Scientist: What is the starting design, and how does it sit?

Colleague: It is a nanobody against a RelE/ParE family toxin from a Sphingomonas type II toxin-antitoxin system. Every structure and binding outcome here is predicted, and none is measured.

Scientist: Here are the sequences, each numbered sequentially rather than by an antibody scheme.

Target: MRAELSAAALRDLEAIERYWVPRDPDLYRDLTRALENTFEFLLDRPSAGSIVEKSSVRKWRIGRTPFLLFYRTKPDLLFVTRIRHQHQNWRRHN

Starting nanobody: QVQLQESGGGLVQAGGSLRLSCAASGNIDDFSWMGWYRQAPGKEREFVAAIIGTRVTSYADSVKGRFTISRDNAKNTVYLQMNSLKPEDTAVYYCASRFTPYWGQGTQVTVSS

Predicted starting complex, target first:
Amino acid sequence: MRAELSAAALRDLEAIERYWVPRDPDLYRDLTRALENTFEFLLDRPSAGSIVEKSSVRKWRIGRTPFLLFYRTKPDLLFVTRIRHQHQNWRRHN
Amino acid sequence: QVQLQESGGGLVQAGGSLRLSCAASGNIDDFSWMGWYRQAPGKEREFVAAIIGTRVTSYADSVKGRFTISRDNAKNTVYLQMNSLKPEDTAVYYCASRFTPYWGQGTQVTVSS
């Protein structure tokens, strides 16, 4: 099984880096390390994430960080749709 | 500090294939997120592909199904396999690490019709 980031998820990571590196570089470093470990875990257990209400999207907290990974599963593919801070209003944040 | 060196560019006929390489050296934490960008004359730089670890990838829509990014951790090298090349793929291709890239010389890819 492999994972793929959507264009939106890649932009989410770019925005997270741009915002947090100057403000809390240790938080961003923790996020990048936890993200790799999170993929290692989820690629072996793709159904571990909680289903987001009335959707096919699953969510998973990225290690001990405040960030959530949102993803769908397909045969042989874990497709990441978004990466968002758990306390952000997802619809208002660009 | 991460140091990146691109190679494998060249001239190829439309429909052909090329494999780009990006050799990386430096801090291993800087290698968890690697990618390729390209810039054609008179155009803005555009994202092509990225890899996190060895199994997490992202592709621009314009290259999906034709290009494959891969990684050999033993060689600290990231590859871009480019198949079914089109004249529109003609550009200088740049390797980058993480979302704070710096640009080297790049490697020229020219696709003739």

Colleague: In CDR2, Arg55 and Thr57 form backbone hydrogen bonds with the target's strand at Ala3 and Leu5, while Ile52, Val56 and Ser58 pack against that Leu5. CDR1's Trp33 and framework Phe47 cover the target's helical Leu10. In CDR3, Arg98 and Phe99 rest on target Tyr28 and Glu17, respectively.

Scientist: What does Asp29→Glu/Val56→Pro/Arg98→Pro do to the nanobody?

Colleague: Predicted affinity falls sharply. Val56 normally packs against target Ala3, Leu5 and Phe39, and Arg98 against target Tyr28, but this design has no reliable pose to compare. The prolines may constrain both loops unfavorably, though no substitution can be singled out.

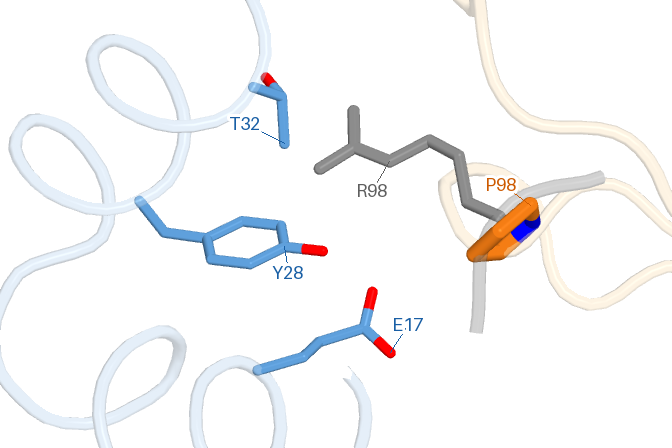
Arg98→Pro laid onto the earlier pose, with the old side chain gray, the new one orange, and target Glu17, Tyr28 and Thr32 blue. These views use one predicted model apiece and draw its polar contacts as dashes; the discussion ignores those that don't recur across predictions.

Scientist: And Pro101→Tyr, in CDR3?

Colleague: The modelled interaction is about the same. Proline has no consistent target contact, and tyrosine only grazes target Glu17. The binder's Ser32 gains a hydrogen bond to target Glu36, without evident benefit. The starting design remains the template, the best so far on which each new design is built.

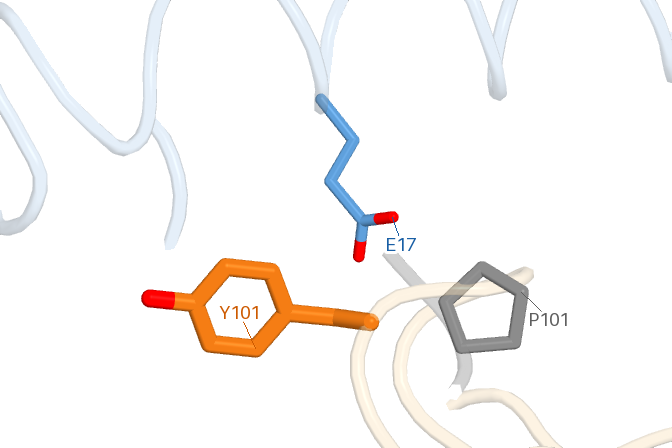
Pro101→Tyr near target Glu17, with the old binder laid onto the new pose.

Scientist: How about Ser58→Tyr/Phe99→Leu?

Colleague: The modelled interaction gets weaker. In the template, Ser58 hydrogen-bonds to the backbone of target Leu5, and Phe99 lies against target Glu17. Tyrosine might be too bulky beside the strand, but the new pose is too uncertain to tell.

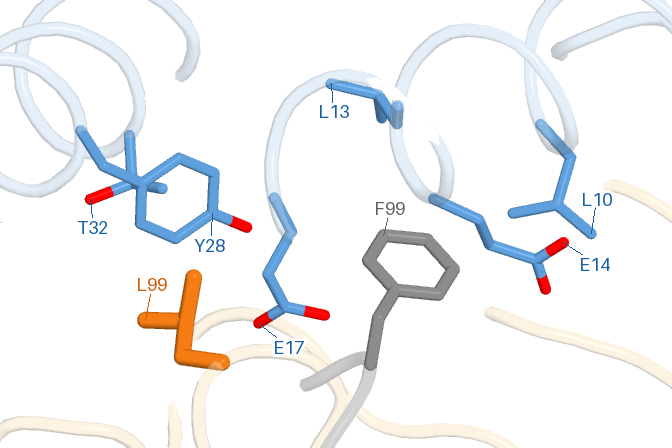
Phe99→Leu laid onto the earlier pose, among target Leu10, Leu13, Glu14, Glu17, Tyr28 and Thr32.

Scientist: What about Val56→Pro/Phe99→Tyr?

Colleague: Predicted affinity falls. Tyr99 reaches target Tyr28 and Thr32, but Pro56 gives up valine's contact with target Leu5, and the binder's Arg55 loses its backbone bond to target Ala3. Proline may distort the strand pairing.

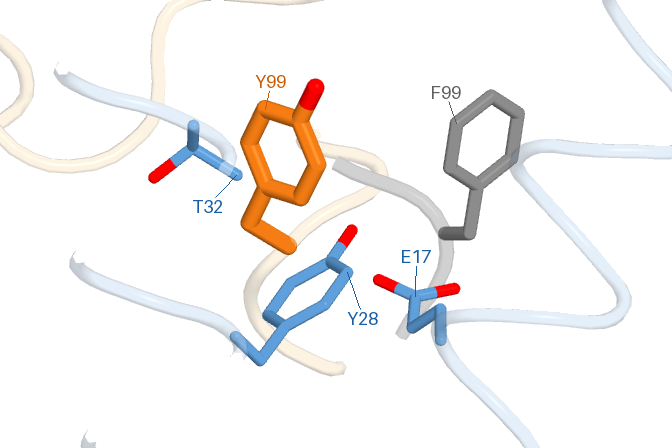
Phe99→Tyr near target Glu17, Tyr28 and Thr32, with the old binder laid onto the new pose.

Scientist: And Asp29→Gln/Val56→Phe/Arg98→Thr?

Colleague: This gives a weaker modelled interaction. Gln29 has no lasting contact, and Thr98 trades target Tyr28 for a hydrogen bond to Glu17. Phe56 touches target Glu36 instead of Leu5, and Arg55's backbone bond disappears again, so the ring may crowd the strand.

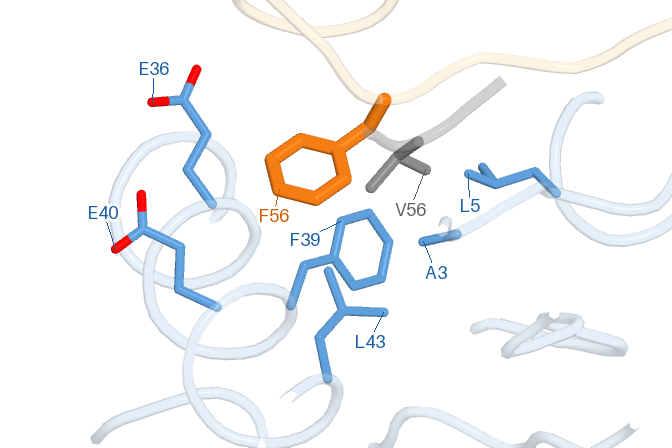
Val56→Phe among target Ala3, Leu5, Glu36, Phe39 and Leu43.

Scientist: What does Arg98→Lys do alone?

Colleague: Predicted affinity holds level. The side chain stays positive and exchanges packing on target Tyr28 for a salt bridge with target Glu17, apparently an even trade. The template keeps arginine.

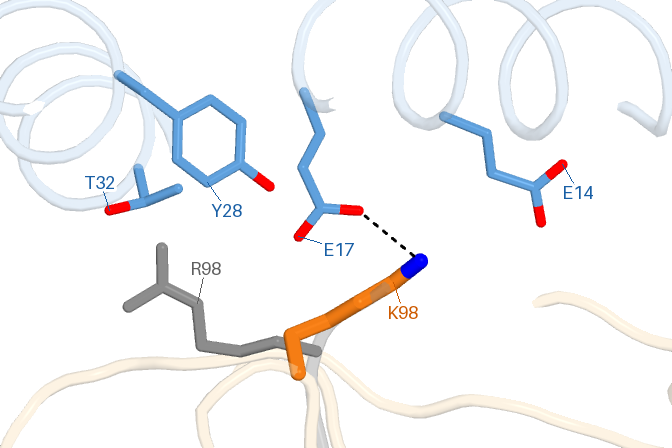
Arg98→Lys near target Glu14, Glu17, Tyr28 and Thr32.

Scientist: How does Ser32→Arg/Phe99→Leu fare?

Colleague: The modelled interaction hardly changes. Where serine only brushes target Glu36, Arg32 forms a salt bridge, but it also approaches the target's positive Arg33, which may offset the attraction. Leu99 packs on target Tyr28 and Thr32 instead of Glu17. Neither is kept.

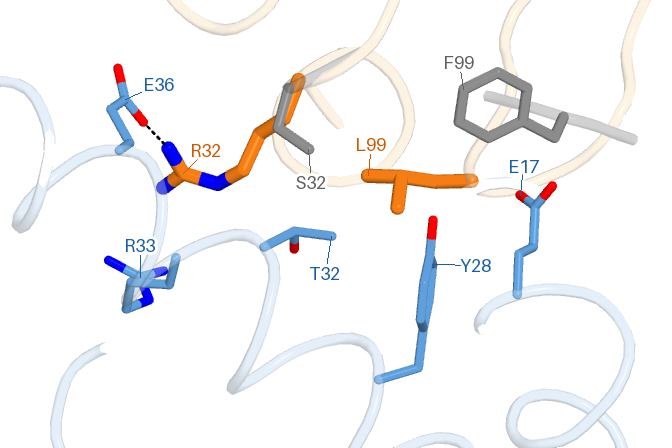
Ser32→Arg/Phe99→Leu near target Tyr28, Thr32, Arg33 and Glu36, with the old binder laid onto the new pose.

Scientist: What happens with Thr57→Phe/Thr100→Lys?

Colleague: Predicted affinity rises, and this becomes the template. Phe57 preserves the backbone bonds to target Ala3 and Leu5 and adds packing on target Arg2; aromatic rings often lie well against arginine. Position 100 has no steady contact either way, while the binder's Arg98 gains a salt bridge to target Glu14. Either substitution could contribute.

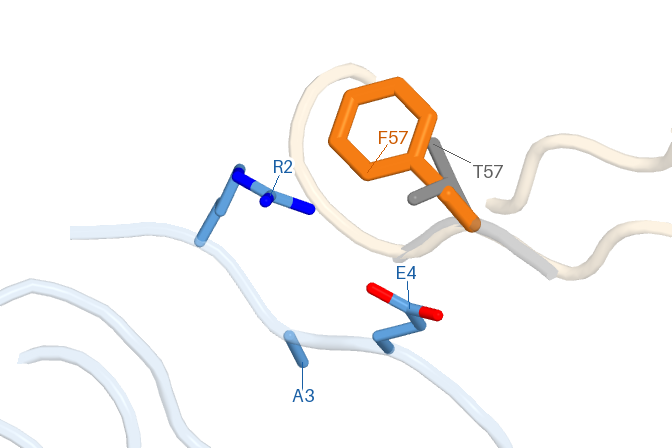
Thr57→Phe beside target Arg2, Ala3 and Glu4.

Scientist: And Ile52→Leu, in CDR2?

Colleague: There is no clear change in predicted affinity. Isoleucine only skims target Glu36 and Phe39, whereas leucine packs on Leu35 and Phe39. However, the binder's Ser58 loses its hydrogen bond to target Leu5, perhaps cancelling the gain. Isoleucine stays.

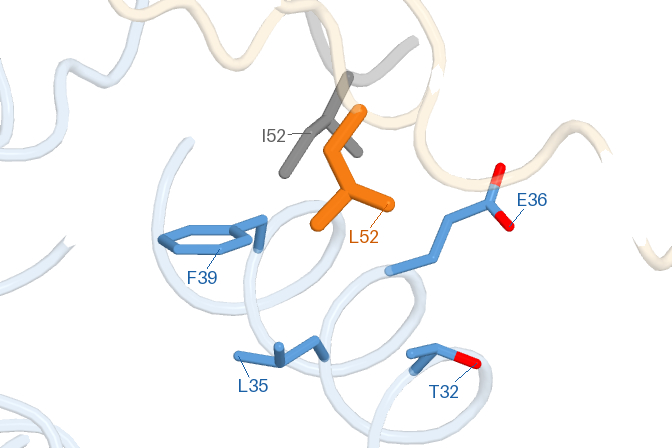
Ile52→Leu facing target Thr32, Leu35, Glu36 and Phe39.

Scientist: What about Ile28→Glu/Ser58→Val?

Colleague: The modelled interaction gets stronger, and both substitutions enter the template. Val58 replaces serine's hydrogen bond with packing on target Leu5 and Leu10, while binder position 28 makes no stable contact before or after. The salt bridges from binder Lys64 and Arg98 to target Glu4 and Glu14 disappear, suggesting that nonpolar packing may matter more here.

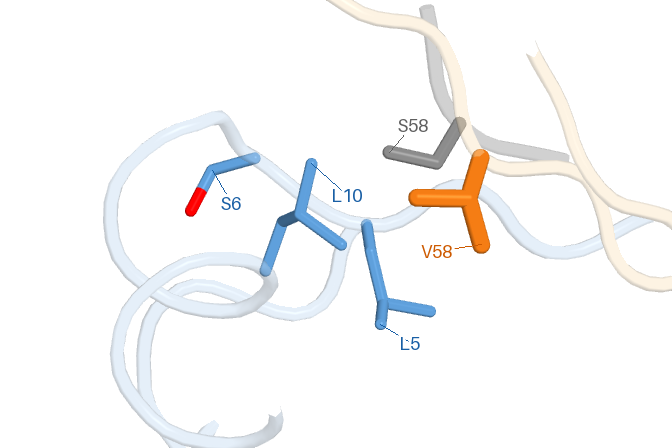
Ser58→Val beside target Leu5, Ser6 and Leu10.

Scientist: How about Phe99→Trp?

Colleague: Predicted affinity is essentially unchanged. Phe99 lies on target Arg29 in this template, and tryptophan lies on the neighboring Tyr28 instead. The larger ring seems only to swap partners, and it is not carried forward.

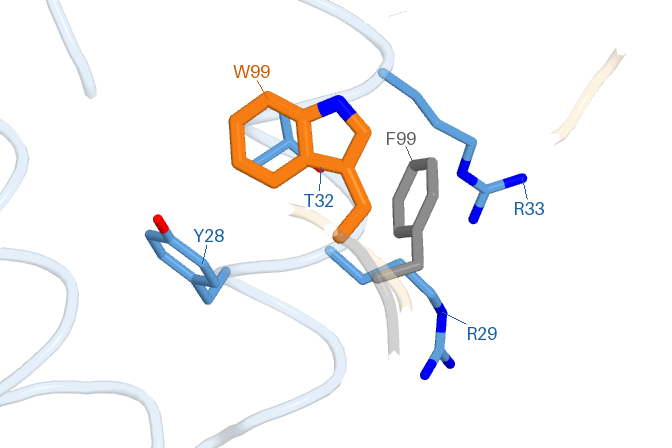
Phe99→Trp near target Tyr28, Arg29, Thr32 and Arg33.

Scientist: And Phe57→Tyr/Phe99→Tyr?

Colleague: With these two added hydroxyls, predicted affinity falls. Tyr57 retains the backbone bonds and the packing on target Arg2, while Tyr99 shifts from target Arg29 to Thr32. Those contacts offer no clear explanation.

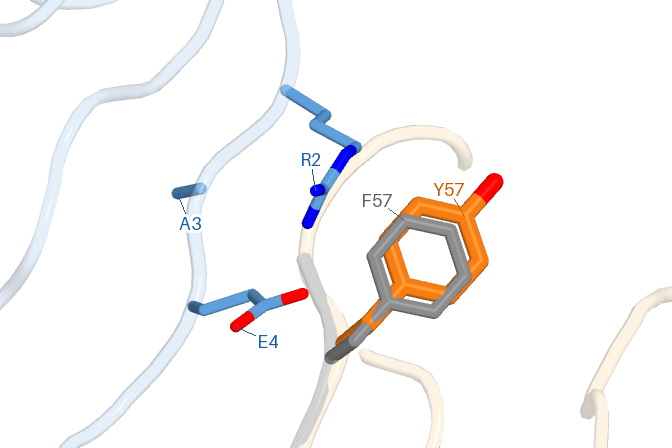
Phe57→Tyr beside target Arg2, Ala3 and Glu4.

Scientist: What does Val56→Ile do?

Colleague: It makes the modelled interaction weaker. Both residues pack on target Ala3 and Phe39, so the contacts do not show why. Alongside the proline and phenylalanine designs, it suggests a site that fits valine's shape closely.

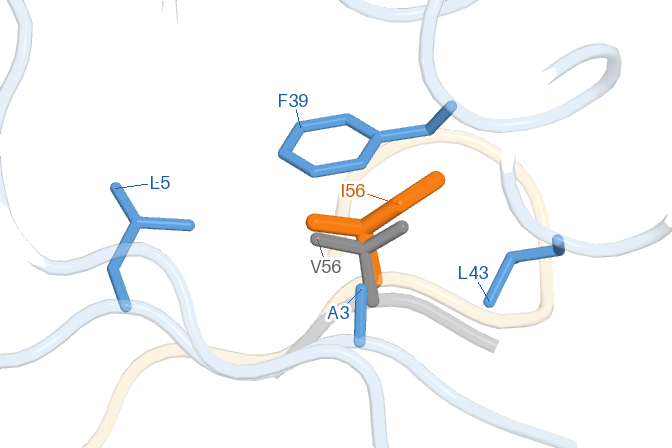
Val56→Ile among target Ala3, Leu5, Phe39 and Leu43.

Scientist: And Tyr59→Lys/Phe99→Asp?

Colleague: Predicted affinity falls. Lys59 loses tyrosine's faint contact with target Glu4. Asp99 has a backbone hydrogen bond with target Arg29 in place of ring packing, which may be poor compensation for the lost nonpolar surface.

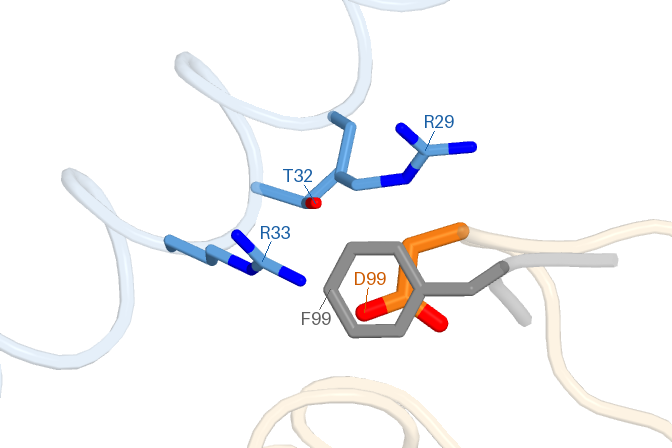
Phe99→Asp near target Arg29, Thr32 and Arg33.

Scientist: What comes of Ser32→Lys/Ile52→Phe/Pro101→Tyr?

Colleague: A stronger modelled interaction, so all three join the template. Phe52 spans target Thr32, Leu35, Glu36 and Phe39, where isoleucine reaches only Glu36. Lys32 turns a hydrogen bond with that glutamate into a salt bridge, and Tyr101 just grazes target Glu17. The pose shifts: binder Asp29 pairs with target Arg33, binder Trp33 reaches target Leu5, and binder Arg55 loses a salt bridge to target Asp44. Fuller coverage of the helix plausibly helps, though the credit cannot be divided.

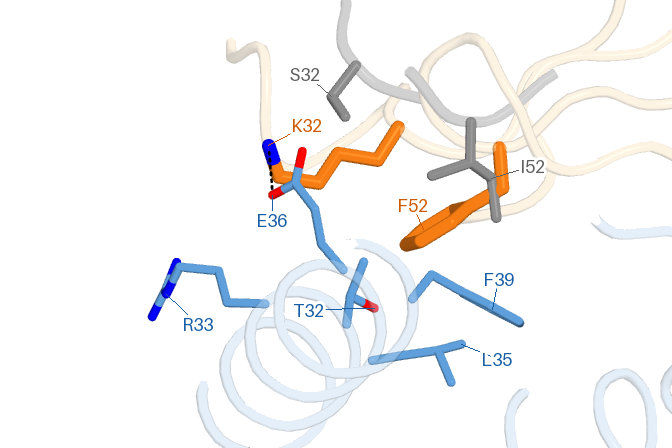
Ser32→Lys/Ile52→Phe against target Thr32, Arg33, Leu35, Glu36 and Phe39.

Scientist: What about Phe57→Ile?

Colleague: Predicted affinity falls. The backbone bonds to target Ala3 and Leu5 survive, but the packing on target Arg2 goes. Since this substitution comes alone, it supports the idea that the ring itself contributes.

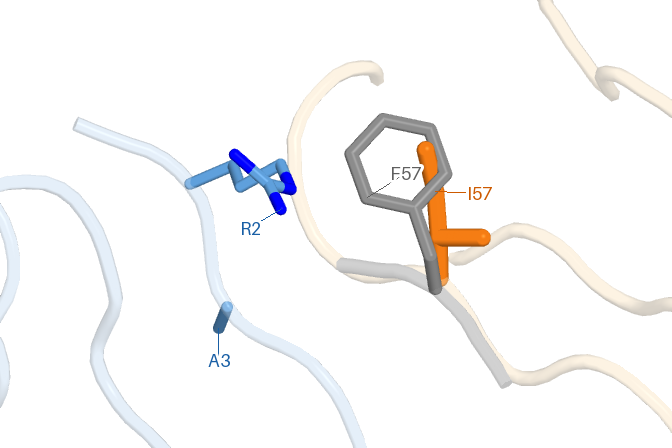
Phe57→Ile beside target Arg2 and Ala3.

Scientist: And Arg55→Tyr/Phe99→Ala?

Colleague: The modelled interaction gets much weaker. Tyr55 keeps the backbone bond and adds packing on target Phe39 and Glu40. Phe99 by now covers target Val21, Pro25, Tyr28 and Arg29, whereas alanine scarcely reaches Glu17 and Val21. Losing that ring is a likely cost, although removing a positive charge near target Glu40 and Asp44 may matter too.

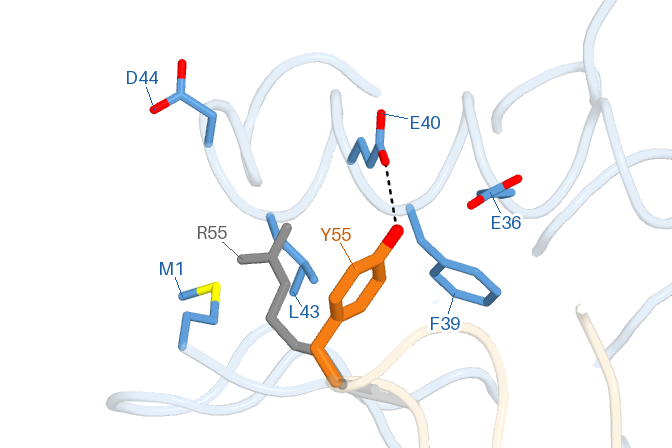
Arg55→Tyr near target Phe39, Glu40, Leu43 and Asp44.

Scientist: How does Phe31→Ile, in CDR1, fare?

Colleague: Predicted affinity rises, making this the template. Neither side chain touches the target consistently, and binder Asp30 even loses a salt bridge with target Arg29. The contacts do not explain the gain; an effect on loop shape is only a guess.

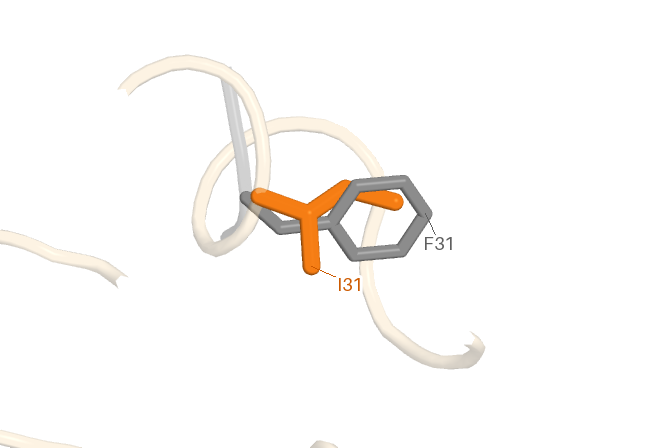
Phe31→Ile, with no target residue close enough to draw.

Scientist: And Trp33→Tyr/Phe52→Leu/Phe99→Ile?

Colleague: Predicted affinity falls steeply. Tyr33 touches target Leu10 instead of Leu5 and Leu13, and Leu52 loses target Thr32 and Glu36. Ile99 gives up target Leu10, which Phe99 reaches in this template, and picks up Tyr28. Binder Arg98 also loses its salt bridge to target Glu17 and nears the like-charged Arg29. Shrinking three aromatic side chains together probably leaves the surface poorly filled.

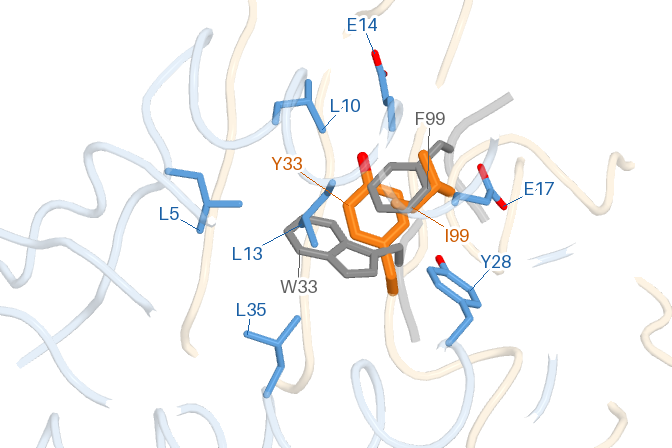
Trp33→Tyr/Phe99→Ile among target Leu5, Leu10, Leu13, Glu17 and Tyr28.

Scientist: Which design is best overall?

Colleague: The one carrying Ile28→Glu/Phe31→Ile/Ser32→Lys/Ile52→Phe/Thr57→Phe/Ser58→Val/Thr100→Lys/Pro101→Tyr. Its predicted affinity is far above the starting design's, and its interface is modelled with confidence.

Final nanobody: QVQLQESGGGLVQAGGSLRLSCAASGNEDDIKWMGWYRQAPGKEREFVAAIFGTRVFVYADSVKGRFTISRDNAKNTVYLQMNSLKPEDTAVYYCASRFKYYWGQGTQVTVSS

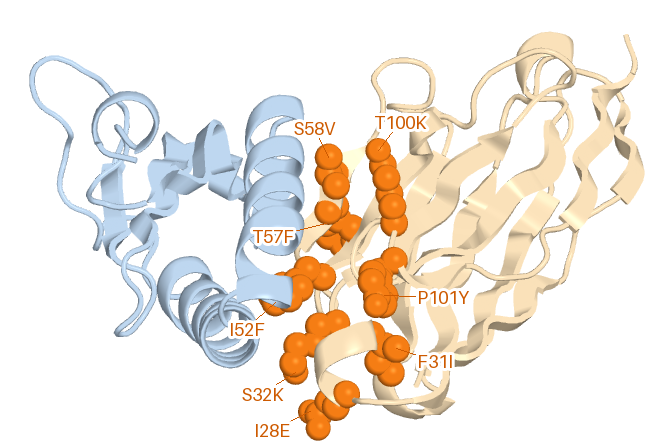
The final complex, with the target pale blue, the binder pale orange, and side chains that differ from the start as orange spheres.

Scientist: So what does this target want from a binder?

Colleague: The predictions favor backbone pairing from binder positions 55 and 57 to target Ala3 and Leu5, with valine at 56 and phenylalanine at 57 against target Arg2. They also favor nonpolar cover for the target's leucines and Phe39, supplied by binder Trp33, Phe47, Phe52, Val58 and a large side chain such as Phe99. Around that core, binder Asp29, Lys32 and Arg98 complement target Arg33, Glu36 and Glu17, though salt bridges alone do not track the outcomes. Isoleucine is favored over phenylalanine at binder position 31, for unclear reasons.

The predictions argue against proline or extra bulk at binder position 56, removing the ring at 57, and shrinking several interface aromatics together. Alanine and aspartate at 99 also look unfavorable, though both appear only alongside another substitution.